The target, a Bacillota protein annotated as flavodoxin/nitric oxide (possibly just one domain): MKIGIIVYSYTGNTLSVAERLKTTLEEAGDVVVLESIKAKNENPNTTKIELNVIPDARQYDQIILATPVRGFSVSPIMKTYLENWPNLDAKPIACFVTHAFPFPWLGGNSTLKMMKKLVEDKHAHVVSTGVVNWGSKKRESDIQKILTDFSDRKIWS

The starting binder, a 63-residue miniprotein: QKEFRKEDYASTPEGRQFYNILVELKNMGMLEEYRKLREEIRKRPNESNKEFYKLFAKAMEKQ

A model of the two together, with the target as the first chain:
Amino acid sequence: MKIGIIVYSYTGNTLSVAERLKTTLEEAGDVVVLESIKAKNENPNTTKIELNVIPDARQYDQIILATPVRGFSVSPIMKTYLENWPNLDAKPIACFVTHAFPFPWLGGNSTLKMMKKLVEDKHAHVVSTGVVNWGSKKRESDIQKILTDFSDRKIWS
Amino acid sequence: QKEFRKEDYASTPEGRQFYNILVELKNMGMLEEYRKLREEIRKRPNESNKEFYKLFAKAMEKQ
Repeated sequence: MKIGIIVYSYTGNTLSVAERLKTTLEEAGDVVVLESIKAKNENPNTTKIELNVIPDARQYDQIILATPVRGFSVSPIMKTYLENWPNLDAKPIACFVTHAFPFPWLGGNSTLKMMKKLVEDKHAHVVSTGVVNWGSKKRESDIQKILTDFSDRKIWS
Repeated sequence: QKEFRKEDYASTPEGRQFYNILVELKNMGMLEEYRKLREEIRKRPNESNKEFYKLFAKAMEKQ
């Protein structure tokens, strides 16, 4: 099984969780590739995003998307990446986000809802989601839940 | 149900920043989140709101 972890990360927090997930999946015997999305212009206020590094989602059997919450929604960089996806023909997708606000309903859940719509507009389907509250004592338990849920072969079948 | 007003938050920089968060949620059309956040504040004594606002100020710096 070839798994792609496609991450956008601003401060490295999201990337660190993705790296732990990569290790967990590799220890379970999967072939895992971790790729970062890069933009040419990192100004978050621009309405026009041009990507410099564009991971090819078609090469993976399973895809894990990861991004920090930007304000209260999906990062414009991740949004642009997903909007430019080809038809993924029912490919299974798992998504997690990291955020600092104390409530998952404040930005985390809304971002996941936006990501689900973007993914499903490309004819893939979201099989699991997770939120990591980076600013709380629950950070590690949130991460452990993602490691457990996203390595569970039942969600991918 | 009490309307949130700018003067209710004016006593600290963190309170003013929190008011801006409420305005931003409303402007973005995130009305359910706006309602829930207002309810969290409405349930709290005024004395505890300062620490709550500081929590959000720190979160804004990290995002």

The site lies mostly in two target loops, one carrying F72 and the other A100, F101, P102, F103, W105 and L106. The binder's first helix faces F72, its second W105 and F103, and its third the stretch around F101. All structures and binding outcomes here are computed, and none comes from an assay. Each round alters the template, the best design so far, and its substitutions are kept only if predicted binding improves.

Q: After K36R and S48A, how well is the binder predicted to bind?

A: Probably about as well as before. Binder K36 lies against target W105, while S48, in the third helix, has no steady contact. Arginine preserves the positive charge, but the variant's placement is too uncertain to say what it touches.

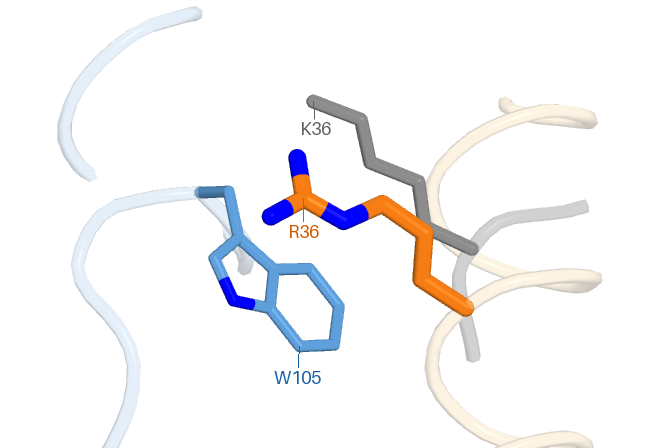
K36R beside target W105, with the old side chain gray, the new one orange and target residues blue. Only one of the repeated predictions is pictured each time, with dashes for its possible hydrogen bonds; a bond that most other predictions lack is treated as absent in the text.

Q: Is the M28K, K36R variant predicted to outperform the template?

A: No, they perform alike. M28 rests on target F72, whereas lysine only grazes G71 and F72. R36 takes over lysine's contact with W105, as suits a long cation beside an aromatic ring, and binder L37 reaches L106.

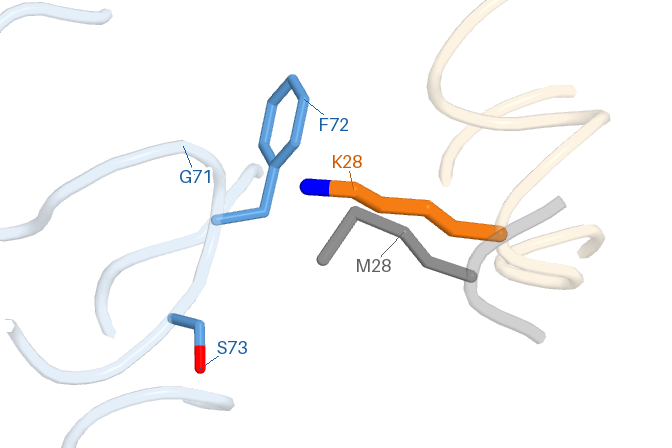
M28K with target G71, F72 and S73.

Q: Would E33S with E40Q be expected to raise or lower binding?

A: Lower it, most likely. In the second helix, E33 meets target W105 and E40 meets F103. Serine shortens one side chain and glutamine neutralises the other. Either could matter, and no reliable pose emerges to separate them.

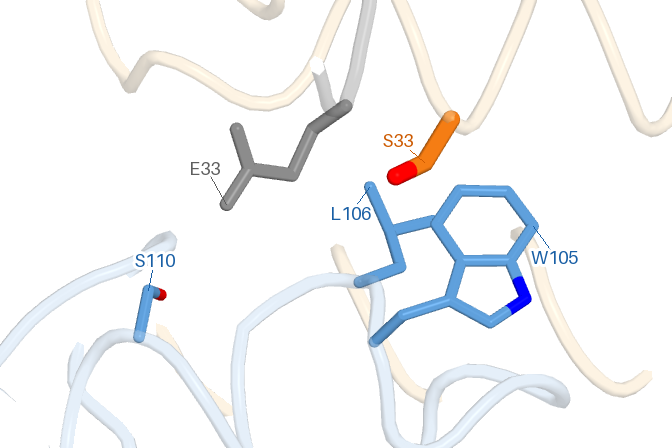
E33S, laid onto the template's pose, with target W105, L106 and S110.

Q: How would you categorise the predicted effect of Q17A with K36R?

A: Affinity-neutral. Position 17, in the first helix, makes no steady target contact as either residue, and R36 stays against W105. Binder I21 gains F101 and L37 gains L106, with no evident benefit.

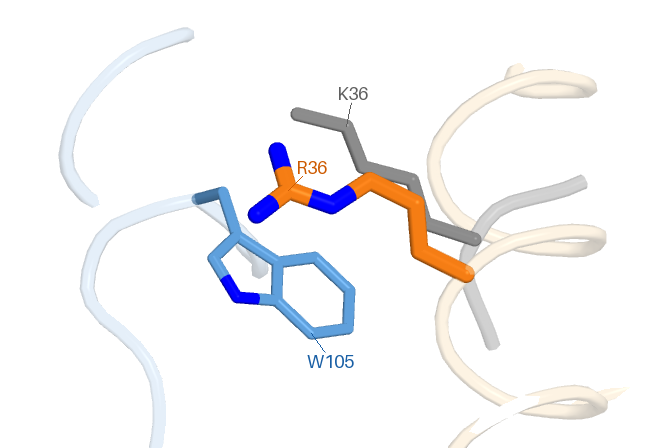
K36R beside target W105.

Q: With K36R and M60Y, how does predicted binding compare?

A: It is probably much as before. R36 again keeps W105. In the third helix, M60 touches target F101, and the larger tyrosine spans both F101 and F72. The ring appears tolerated without being rewarded, so the starting design remains the template.

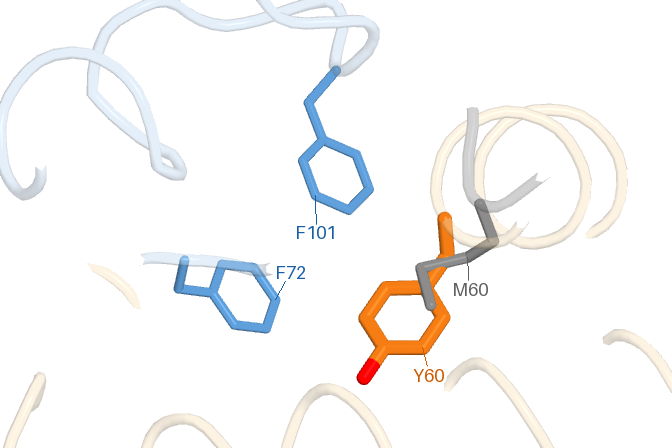
M60Y with target F72 and F101.

Q: Does the E24G, E33H variant bind better than the template in the prediction?

A: No, it underperforms. E24 lies along target F72 and E33 along W105. Glycine removes a side chain and tends to loosen helices, while histidine replaces a flexible acid with a ring. Both are plausible costs, but the new pose is too doubtful to check.

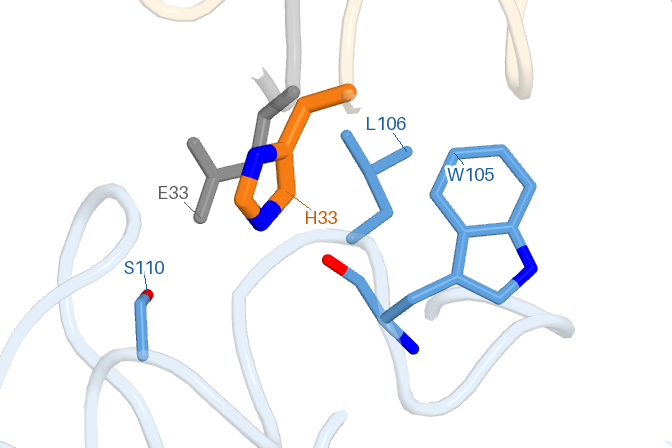
E33H with target W105, L106 and S110.

Q: Should N49Q with F56M raise or lower predicted binding?

A: Raise it, most likely by a large margin, and this becomes the template. Position 49 stays out of steady contact. F56 touches target F101, P102, F103 and L106, whereas methionine keeps only F101 and P102. Binder L37 picks up L106, Q63 gains G71 and a hydrogen bond to the A100 backbone, and I21 leaves F72. A flexible hydrophobic chain may let the helices seat better than a rigid ring does, though N49Q could also contribute.

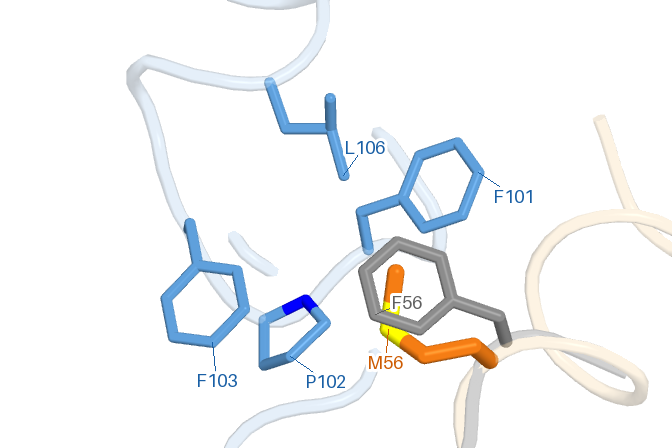
F56M with target F101, P102, F103 and L106.

Q: Which affinity category fits the prediction for K36Q with M56A?

A: Strongly affinity-reducing, with no trustworthy pose. Glutamine removes the positive charge beside target W105, and alanine probably cannot fill methionine's space against F101 and P102. If position 56 is responsible, it needs some bulk, though less than phenylalanine supplies.

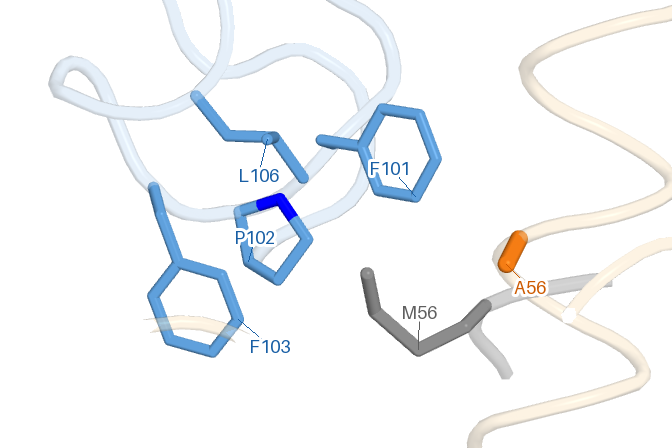
M56A with target F101, P102, F103 and L106.

Q: After M30E and L37V, how well should the binder bind?

A: Probably far less well, and the model cannot place it with confidence. M30, in a binder loop, covers target F72, while L37 meets W105 and L106. Glutamate brings charge to a greasy contact, and valine is shorter and less suited to helices, so either could be costly.

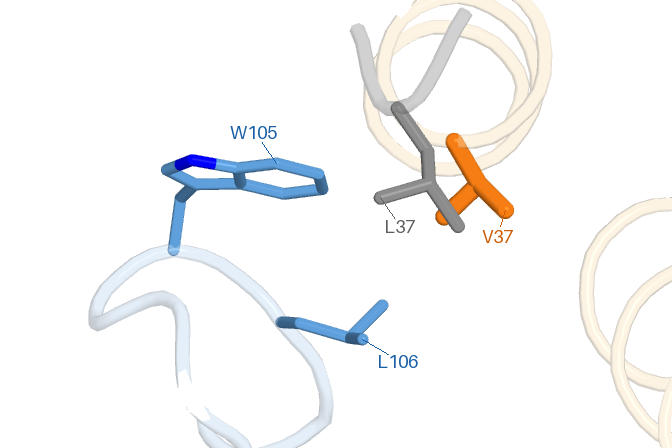
L37V with target W105 and L106.

Q: Is the F52V, Q63H variant expected to beat the template?

A: No, it falls behind. Valine keeps F52's contact with target F103, using a smaller side chain. The terminal Q63 touches V69, G71 and F101 and hydrogen-bonds to the G71 and A100 backbone, but histidine holds no steady contact. Binder L37 gains F103 and M56 gains L106, apparently without compensating.

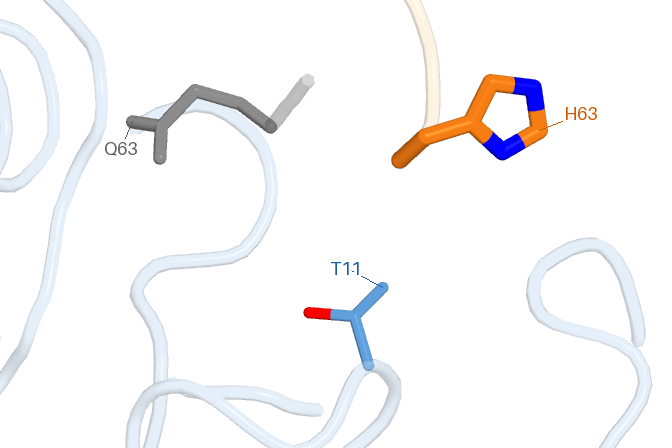
Q63H with target T11, the old binder laid onto the new pose.

Q: In which direction would K36Y with E40Q be expected to move binding?

A: Down, most likely a long way. K36 lies on target W105, and E40 on F103 and W105. The variant loses both charges and has no dependable pose. E40Q features in both this setback and an earlier one, which casts suspicion on it without isolating it.

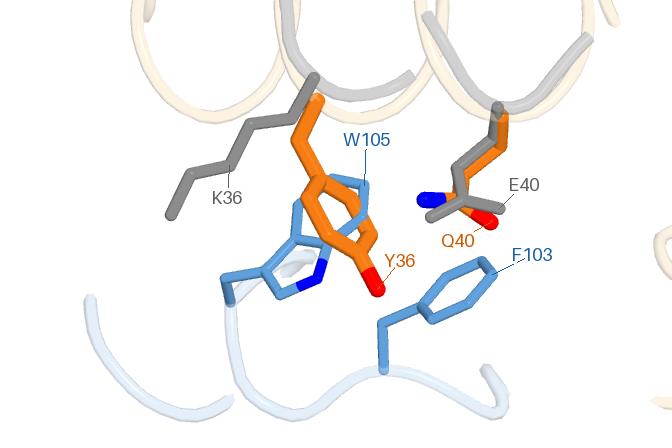
K36Y and E40Q, laid onto the template's pose, with target F103 and W105.

Q: What is the predicted affinity category for Y34A with K36R?

A: Affinity-enhancing, and both carry forward. Position 34, in the second helix, has no steady target contact before or after, and R36 keeps W105. Binder Q63 loses its G71 contact and A100 hydrogen bond, so contacts do not explain the gain. Earlier pairs containing K36R were neutral, which hints at Y34A, but the template has changed since then.

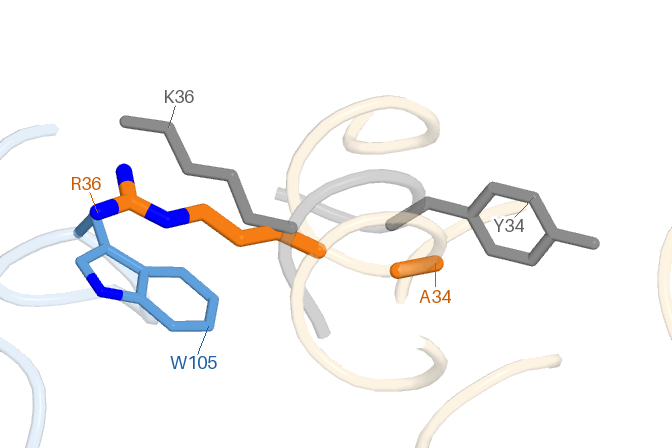
K36R and Y34A, with target W105.

Q: After M28K alone, how well is the binder predicted to bind?

A: Probably better than before, so the lysine stays. It trades methionine's contact with target F72 for a hydrogen bond to the G71 backbone, where an exposed carbonyl would suit its amino group. That bond is absent in the earlier, neutral round with M28K, suggesting that the benefit depends on the surrounding design.

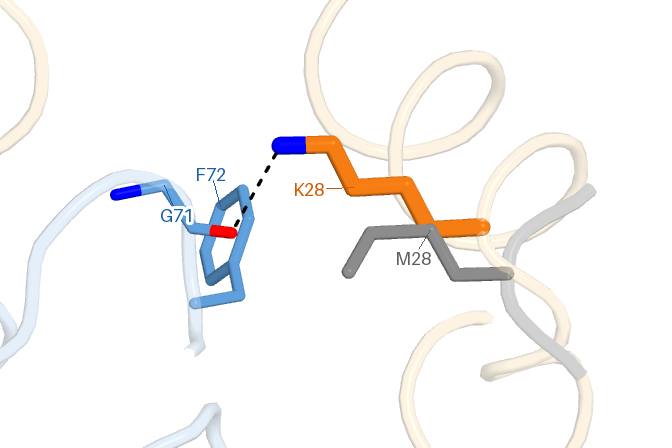
M28K with target G71 and F72.

Q: Is the E40F, F52L variant predicted to outperform the template?

A: No, it underperforms badly, and its pose is unresolved. Binder E40 and F52 both touch target F103, and E40 also meets W105. Adding a ring at 40 while removing one at 52 may disturb the fit around F103. An aromatic target surface does not guarantee that another ring helps.

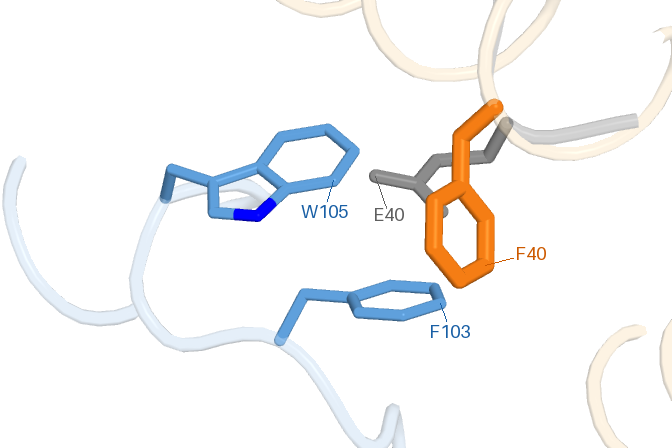
E40F with target F103 and W105.

Q: Would L25M with K62R be expected to raise or lower binding?

A: Lower it sharply, most likely. Methionine keeps L25's contacts with target F72 and L106. K62 only brushes A100, and arginine brushes A100 and R70, bringing like charges close. Binder I21 loses F101. These modest changes do not readily explain so large a drop.

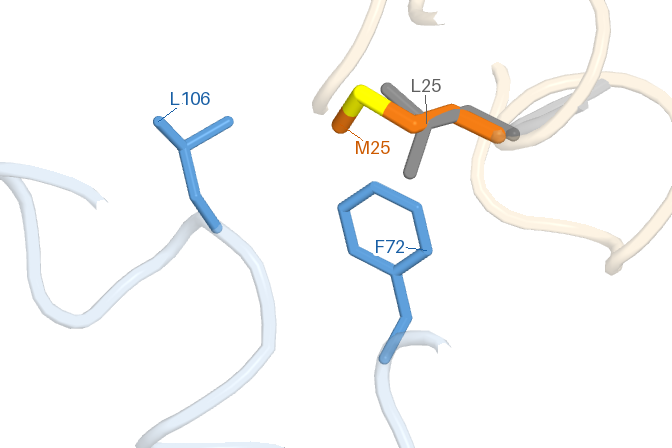
L25M with target F72 and L106.

Q: How would you categorise the computed effect of E33S with A59F?

A: Strongly affinity-reducing. Serine swaps E33's contact with target W105 for a hydrogen bond to that residue's backbone. Phenylalanine extends A59's contacts from A100 and F101 to P102 and G135. Binder M60 gains F72, but I21 loses F101 and M56 loses P102. The ring may wedge the third helix away, although E33S also belongs to an earlier losing pair.

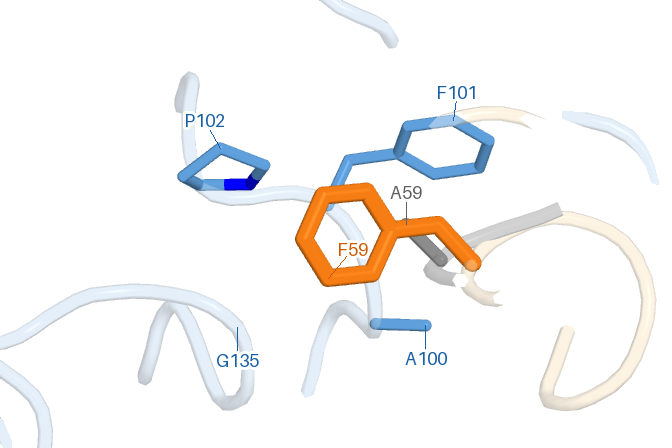
A59F with target A100, F101, P102 and G135.

Q: With I41L and S48A, how well should the binder bind?

A: Probably better, and both join the template. Neither position steadily touches the target before or after, but binder L37 gains F103. Leucine and alanine favour helices more than isoleucine and serine do, so they may steady the second and third helices.

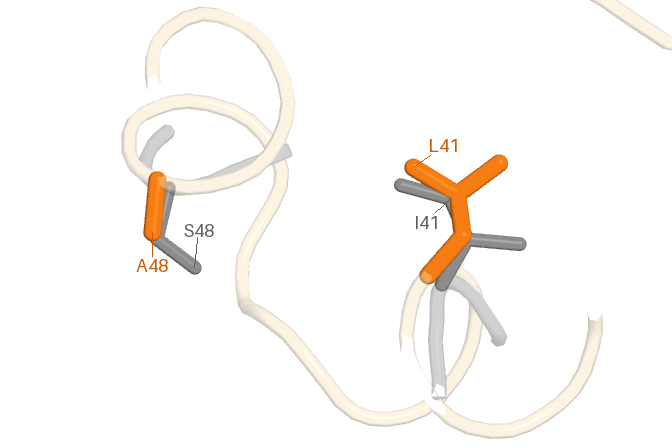
I41L and S48A, with no target residue close enough to draw.

Q: Does the L55Y variant outperform the template in the prediction?

A: No, it does far worse. L55 only skims target P102 and G135, while tyrosine presses against both and hydrogen-bonds to the G135 and S136 backbone. Meanwhile binder L37 loses F103 and M56 loses P102. The new bonds at the edge seem to come at the expense of the hydrophobic centre.

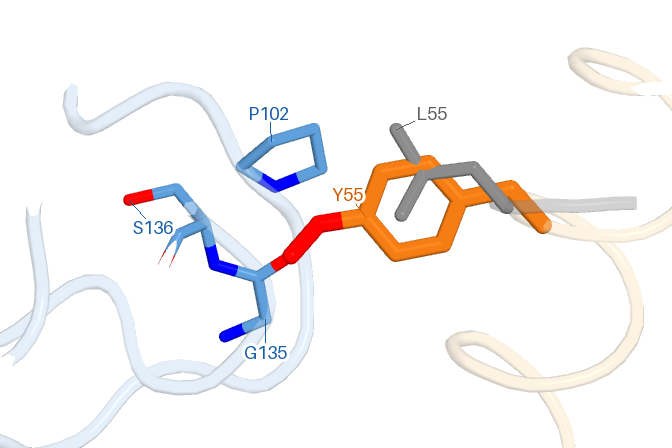
L55Y with target P102, G135 and S136.

Q: Should R36L with Q63M raise or lower predicted binding?

A: Lower it, most likely. Leucine still touches target W105 but has no charge to offer the ring. Methionine keeps Q63's contacts with G71, F72 and F101 but not R70. Binder K28 gives up its G71 hydrogen bond to lie on F72, and L37 loses F103. Either substitution could be responsible.

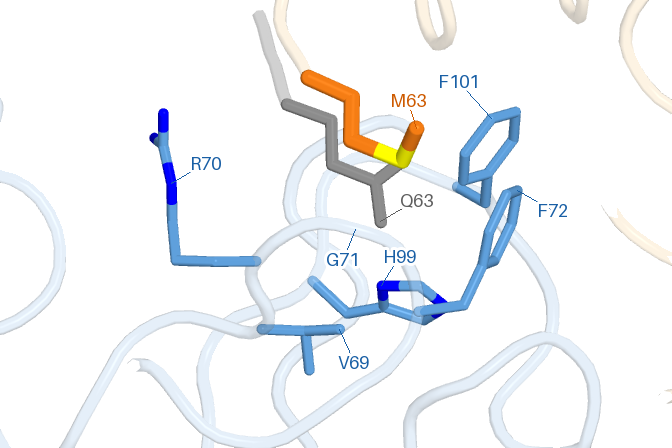
Q63M with target V69, R70, G71, F72, H99 and F101.

The best design overall carries M28K, Y34A, K36R, I41L, S48A, N49Q and F56M. It has a confidently modelled interface and is predicted to bind far better than the start: QKEFRKEDYASTPEGRQFYNILVELKNKGMLEEARRLREELRKRPNEAQKEFYKLMAKAMEKQ

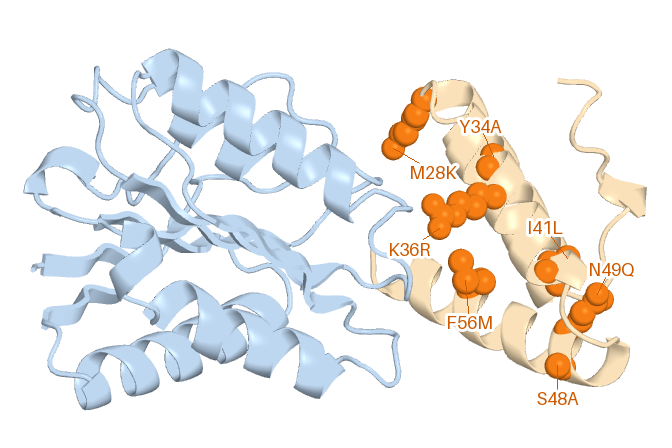
The final complex, with the target pale blue, the binder pale orange and side chains that differ from the start as orange spheres.

Against this target, the predictions favour close hydrophobic cover of the aromatic loops: binder L25 and M30 on target F72, L37 among F103, W105 and L106, F52 on F103, and I21, M56, A59 and M60 around F101. Flexible methionine appears to suit 56, and a small residue 59. At the rim they favour long polar side chains: E33, R36 and E40 around W105, E24 at F72, Q63 by the G71 loop, and K28 where it can reach the G71 backbone. Helix-friendly residues outside the interface may also help.

They argue most directly against tyrosine at 55. With less certainty, since these substitutions came in pairs, they disfavour rings at 40 and 59, shrinking 37, 52 or 56, charge at 30, replacing L25 or Q63, and removing charge at 33, 36 or 40. Extra contacts at the edge look like a poor trade when they loosen the hold on F101, P102 and F103.